# Shaping a nanobody against a universal stress protein

The target is a universal stress protein from Pseudomonadota, possibly a single domain of it. The site is a helical stretch with adjoining loops, where glutamates lie alongside aromatic and aliphatic side chains.

Target sequence: MLILLVAVDGSAYSDRALGYAMARVANSREAVELRLLNVQLPLGGVNVKLFISAESQQEYSREQGLEVLAASRERLAQAGIACQHHIGVGDPGQVIADYARSTGCAEVIMGTQGRGALAGAVMGSVAQKVVNLSPVPVVLVK

Starting binder, a 114-residue nanobody: QVQLVESGGGLVQAEGSLRLSCLVSGDVFILLLMGWYRQAPGKQREFVARISLFGRTKYADSVRGRFTISKDNSKKTLYLQMGSLQPEDTAVYYCRLIGSRIYWGQGTQVTVSS

Folding the sequences together gives this model.
Amino acid sequence: MLILLVAVDGSAYSDRALGYAMARVANSREAVELRLLNVQLPLGGVNVKLFISAESQQEYSREQGLEVLAASRERLAQAGIACQHHIGVGDPGQVIADYARSTGCAEVIMGTQGRGALAGAVMGSVAQKVVNLSPVPVVLVK
Amino acid sequence: QVQLVESGGGLVQAEGSLRLSCLVSGDVFILLLMGWYRQAPGKQREFVARISLFGRTKYADSVRGRFTISKDNSKKTLYLQMGSLQPEDTAVYYCRLIGSRIYWGQGTQVTVSS
Repeated sequence: MLILLVAVDGSAYSDRALGYAMARVANSREAVELRLLNVQLPLGGVNVKLFISAESQQEYSREQGLEVLAASRERLAQAGIACQHHIGVGDPGQVIADYARSTGCAEVIMGTQGRGALAGAVMGSVAQKVVNLSPVPVVLVK
Repeated sequence: QVQLVESGGGLVQAEGSLRLSCLVSGDVFILLLMGWYRQAPGKQREFVARISLFGRTKYADSVRGRFTISKDNSKKTLYLQMGSLQPEDTAVYYCRLIGSRIYWGQGTQVTVSS
């Protein structure tokens, strides 16, 4: 069983990254499992944590992350491709690397940029951080 | 203490309309997300619609195009405008607020006759 981690943030970049992963599943001789990861930023700073229960923060982040993953999960379902998903909270680069480590995935697949892409930029800050931190190969998709 | 009170339910014929209201009483200093859920007899509670702090809305596929969620911050009220109602929309409708804690209302019955 080969596990491929796909980081999804709802951008066109992550959509193309998912397309690449789907092609890998279609062309693979061995069984491949896709795992979708969306990373939500934590709510506010330290003062916000004093006024918002852990349950509220978790449920809010879960619902926001599921909204971001909805189109990707539907696209995989329509293609007959099984997947698992996870919604992490924290710094995106760190969370992606940590999840790759904990799941034992073979590689991380993600866009070169994300939702905040700047015109003319070569590679986004999240992608740079994942390349630096990842314990496994990283596939950056344009 | 924050309380949510739903109103506006009732009996309506198919293709009819209703507007549900959810009054938020108490001091709400933090509001992240508000929404509507429903539960038909013998079924699990299911998502209907939600609205974020910044007004972004999301709807269940079964109600998209027929229902509209909105809020009026000055009146501390969440609304659900339900149009083109069908018998399968029959359920108890619950208001939910995610803020400092998660709050639920007690529900309002909507019954759609054929």

Numbering runs sequentially along each chain, with no antibody scheme. Every swap is in the binder, and each variant is built on the running best and compared with it. All structures and effects here come from computation rather than experiment.

## R56→E/I98→T

R56 in CDR2 hydrogen-bonds to target Q64, and I98 in CDR3 rests against target S56, E59 and Y60. Does R56→E/I98→T help or hurt?

Prediction: It hurts badly. No reliable pose emerges. A glutamate may be repelled by this acidic helix, and threonine offers Y60 less nonpolar surface, so either could be responsible.

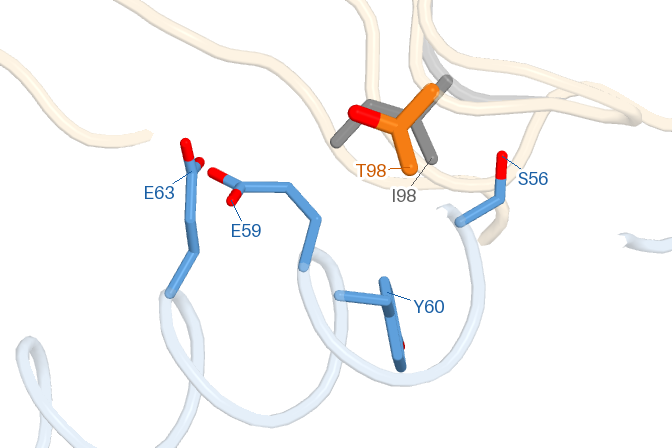
I98→T beside target S56, E59, Y60 and E63, with the old side chain gray, the new one orange and the target blue. In every panel, a dashed line is a polar contact in that particular model; the text follows the consensus of the predictions, so the two can differ.

## I30→L/R50→W/R96→Y

I30 in CDR1 lies against target F51 and I52. R50 in CDR2 forms salt bridges with target E63 and E67, and R96 in CDR3 with E59 and E63. Could I30→L/R50→W/R96→Y weaken the interaction?

Prediction: Yes, probably by a lot. The binder cannot be placed with confidence. Stripping two positive charges from a row of glutamates is a likelier cause than the conservative leucine swap.

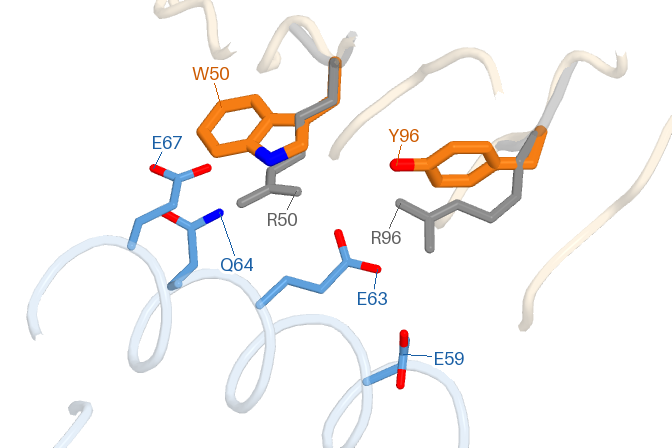
R50→W/R96→Y laid onto the earlier pose, near target E59, E63, Q64 and E67.

## K58→T/S100→N

K58 in CDR2 only grazes target E67, while S100 in CDR3 makes backbone hydrogen bonds with target S53. How would binding shift with K58→T/S100→N?

Prediction: It would probably strengthen, and both swaps carry forward. T58 contacts and hydrogen-bonds to E67, N100 keeps the backbone bonds, and binder L32 reaches target I52. The short hydroxyl side chain may suit E67 in this pose, though its share of the gain is unknown.

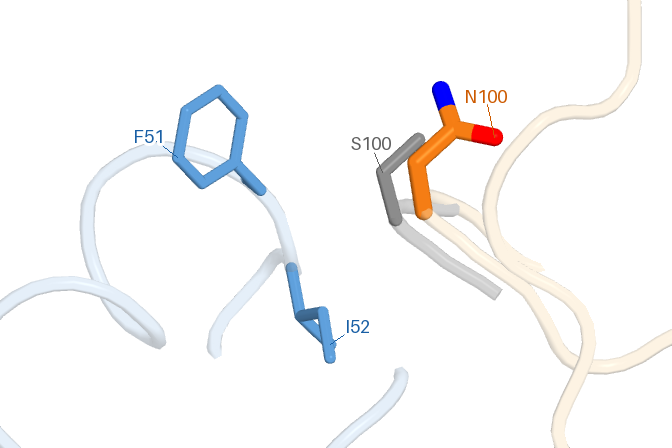
S100→N beside target F51 and I52.

## F29→P/I30→S/I98→L

In CDR1, F29 touches target F51, and I30 touches both F51 and I52. I98 sits on target S56, E59 and Y60. Does F29→P/I30→S/I98→L help or hurt?

Prediction: It helps, making this the running best. P29 and L98 keep their predecessors' partners, while S30 has no lasting contact. The pose shifts: binder L33 meets target I52, R50 bonds to target Q64, and G99 pairs backbones with target S53. Some packing on target Y60 and E63 is lost. The gain may come from reseating the whole binder.

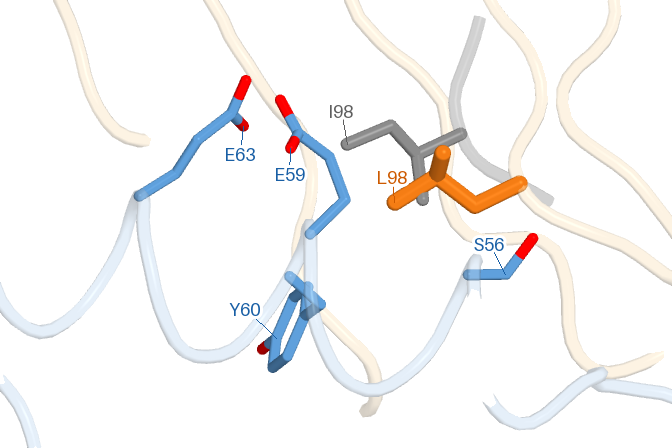
I98→L among target S56, E59, Y60 and E63.

## R96→N/I102→K

R96 pairs with target E59 and E63, and I102 in CDR3 leans on target E55 and E59. Could R96→N/I102→K weaken the interaction?

Prediction: Yes, it likely weakens it sharply, leaving no dependable pose. Asparagine lacks arginine's charge and reach. Lysine looks attractive near glutamates, but may replace isoleucine's compact packing poorly.

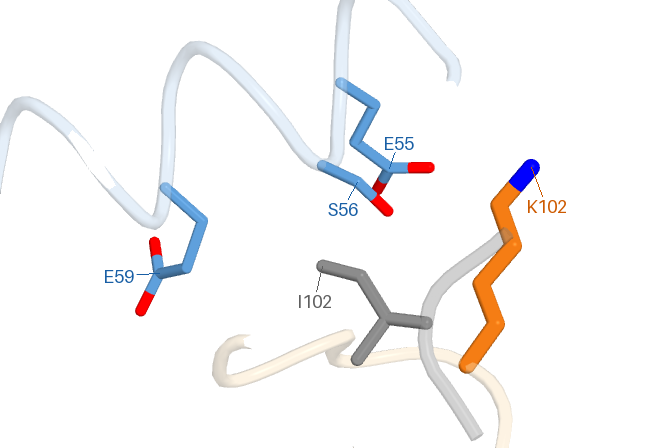
I102→K laid onto the earlier pose, near target E55, S56 and E59.

## L98→I/N100→S

L98 contacts target S56, E59 and Y60, and N100 now pairs backbones with target F51. How would binding shift on restoring the original residues with L98→I/N100→S?

Prediction: It would likely weaken greatly. I98 keeps the same partners, but the pose moves and S100 bonds to target S53 instead. Binder P29 leaves target F51, L33 leaves I52, and R50 loses Q64. New contacts, including a salt bridge from R56 to target E67, do not compensate. The contacts scarcely explain so large a drop; perhaps the altered CDR1 needs the newer CDR3.

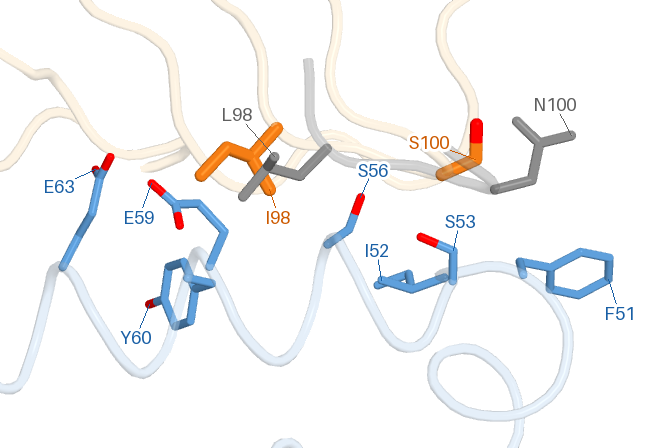
L98→I/N100→S with target F51, I52, S53, S56, E59, Y60 and E63.

## L31→F

L31 in CDR1 only brushes target N47 and I52. Does L31→F help or hurt?

Prediction: It helps, and F31 is kept. The ring itself hardly reaches I52, but binder S30 now meets target F51, and L32 meets L43 and Y60. Binder L33 lets go of target I52, and R50 of Q64. The benefit is probably indirect, with the larger side chain repositioning its CDR1 neighbors.

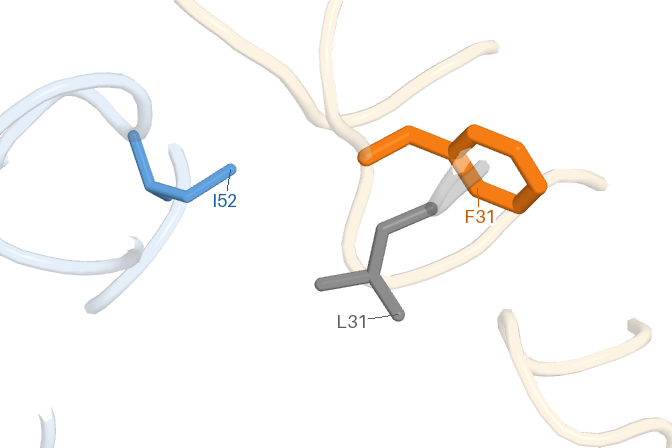
L31→F near target I52, with the old binder laid onto the new pose.

## T58→V/R96→Y

T58 hydrogen-bonds to target E67, and R96 bridges target E59 and E63. Could T58→V/R96→Y weaken the interaction?

Prediction: Yes, most likely severely. No convincing pose is found. Valine keeps threonine's shape without its hydroxyl, and tyrosine cannot form salt bridges, so the acidic helix presumably loses partners at both positions.

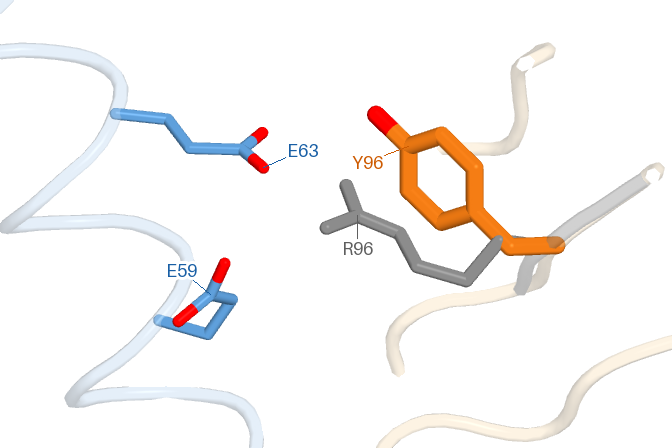
R96→Y laid onto the earlier pose, facing target E59 and E63.

## L33→G/L98→R

L33 in CDR1 and L98 both press against target Y60, and L98 also touches E59. How would binding shift with L33→G/L98→R?

Prediction: It would likely weaken a great deal, and the pose becomes uncertain. Glycine removes one side chain from the tyrosine, while arginine may be too long and polar to replace the other.

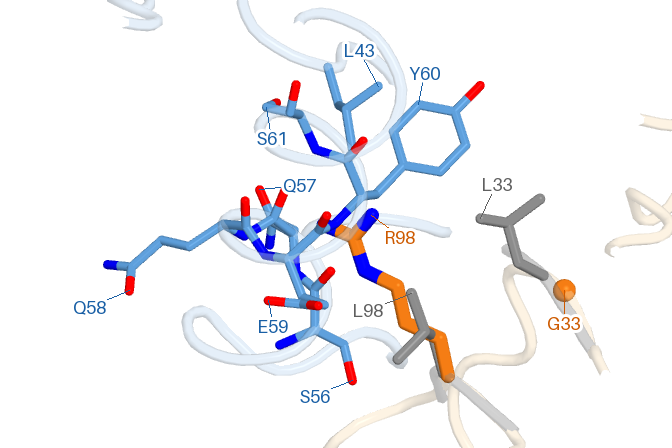
L33→G/L98→R laid onto the earlier pose, with target L43 and S56 through S61.

## L98→T/I102→N

L98 covers target E59 and Y60, and I102 lies along target E55, S56 and E59. Does L98→T/I102→N help or hurt?

Prediction: It hurts considerably, with no trustworthy pose. Both swaps make CDR3 more polar, probably sacrificing packing on the tyrosine ring and the carbon stems of the glutamates.

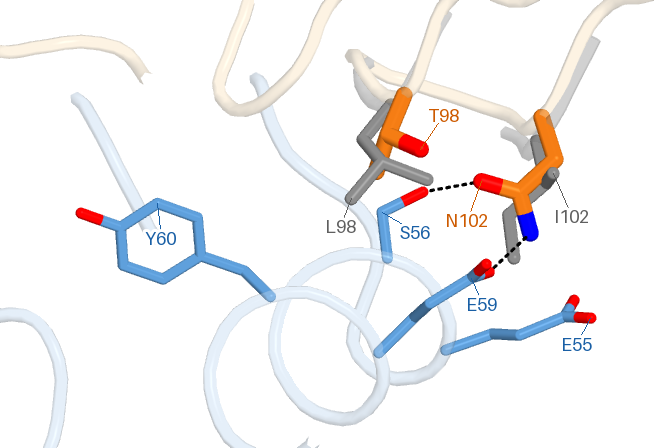
L98→T/I102→N near target E55, S56, E59 and Y60.

## N100→G/I102→Y

N100 shares a backbone hydrogen bond with target F51, and I102 contacts target E55, S56 and E59. Could N100→G/I102→Y weaken the interaction?

Prediction: Yes, it should be far weaker. The model settles on no clear pose. Glycine may loosen the loop, or tyrosine may be too bulky for isoleucine's place.

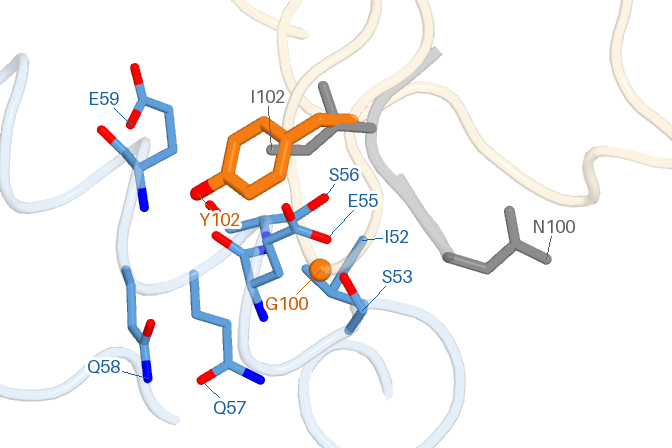
N100→G/I102→Y laid onto the earlier pose, with target I52, S53 and E55 through E59.

## G99→N/I102→K

G99 in CDR3 bonds through its backbone to target S53 and S56, while I102 rests on target E55, S56 and E59. How would binding shift with G99→N/I102→K?

Prediction: It would likely weaken markedly, with no secure placement. Any side chain at 99 might obstruct the close backbone approach, though the lysine could equally be at fault.

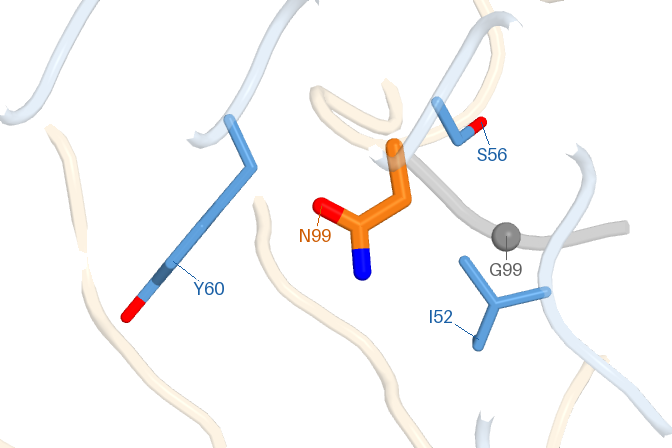
G99→N laid onto the earlier pose, near target I52, S56 and Y60.

## L33→R/T58→K

L33 touches target Y60, and T58 holds target E67 through packing and a hydrogen bond. Does L33→R/T58→K help or hurt?

Prediction: It helps, and both swaps join the running best. R33 stays on Y60 while adding a salt bridge to target E63 and a hydrogen bond to Q64. K58 touches E67 without the hydrogen bond, and binder R50 loses its salt bridge to E63. R33 plausibly drives the gain, its stem packing as leucine did while its tip reaches polar partners.

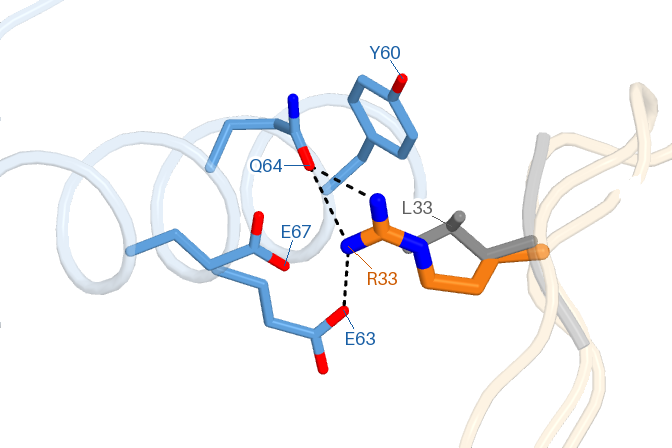
L33→R with target Y60, E63, Q64 and E67.

## R50→F

R50 lies against target E63 and forms a salt bridge with E67. Could R50→F weaken the interaction?

Prediction: Yes, it likely weakens it drastically, and no credible pose remains. This lone swap shows that position 50 matters, probably because a neutral ring cannot balance the glutamates' charge.

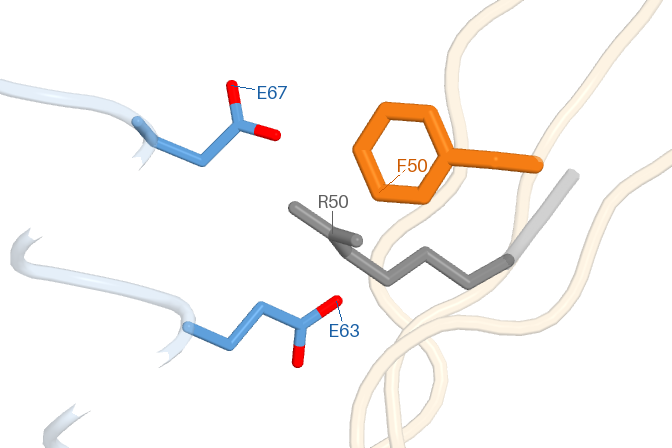
R50→F laid onto the earlier pose, facing target E63 and E67.

## K58→R

K58 rests against target E67. How would binding shift with K58→R?

Prediction: It would probably not shift, so K58 stays. R58 keeps the contact and adds a salt bridge to E67. That glutamate already pairs with binder R50, which may leave little for a second partner to gain.

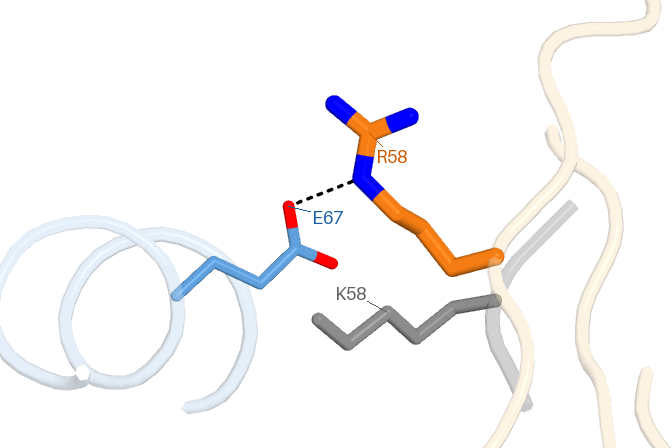
K58→R beside target E67.

## L53→T/F54→D

The binder's L53 and F54, in CDR2, make no persistent contact with the target. Does L53→T/F54→D help or hurt?

Prediction: It helps, and both swaps are kept. Neither new residue engages the target, but binder R50 regains its salt bridge to target E63, and G99 adds a backbone hydrogen bond to target S53. Polar residues may settle CDR2 better, although the contacts do not reveal how.

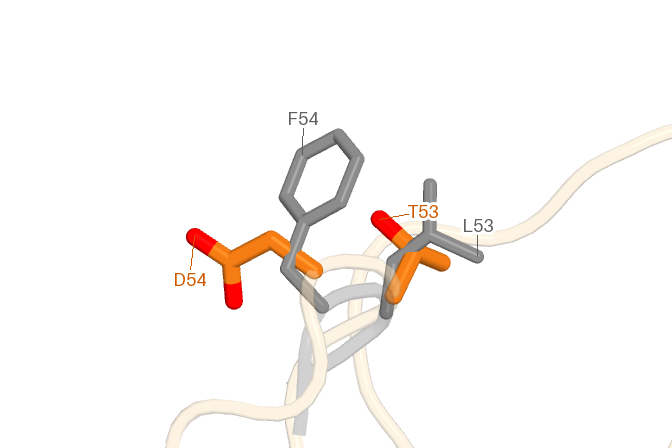
L53→T/F54→D, with no target residue close enough to be drawn.

## The final design

This last variant is the best overall, with a confidently modelled interface and much stronger predicted binding than the start. It carries F29→P/I30→S/L31→F/L33→R/L53→T/F54→D/I98→L/S100→N, and position 58 is lysine again.

Final sequence: QVQLVESGGGLVQAEGSLRLSCLVSGDVPSFLRMGWYRQAPGKQREFVARISTDGRTKYADSVRGRFTISKDNSKKTLYLQMGSLQPEDTAVYYCRLLGNRIYWGQGTQVTVSS

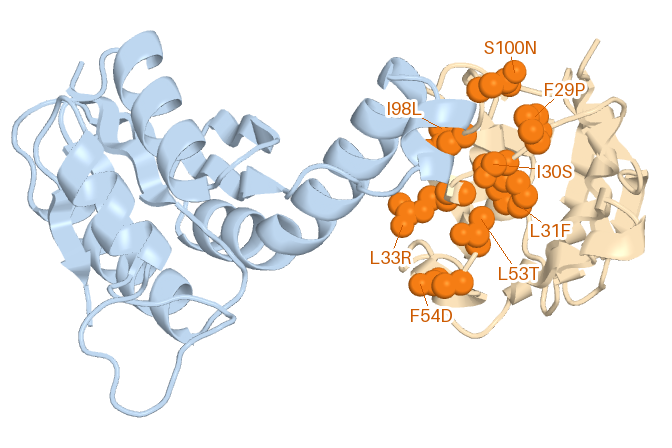
The final complex, with the target pale blue, the binder pale orange and the side chains that differ from the start as orange spheres.

## What this target wants

The predictions favor positive charge facing target E59, E63 and E67, supplied by binder R33, R50 and R96, with framework Y37 hydrogen-bonding to E63. Position 58 accepts lysine or arginine about equally.

They also favor carbon-rich packing around target Y60, from binder L32, L98 and the stem of R33, with I102 lying along the same helix. Binder P29 and S30 meet target F51, and F31 seems to support that loop indirectly. The backbone of binder G99, N100 and R101 bonds to target F51, S53 and S56, and glycine at 99 probably allows that close approach.

The predictions argue most directly against an aromatic ring in place of R50. Replacing R96 or I102, or making position 98 polar, also fares poorly every time, though always alongside other swaps, so those cautions are less certain.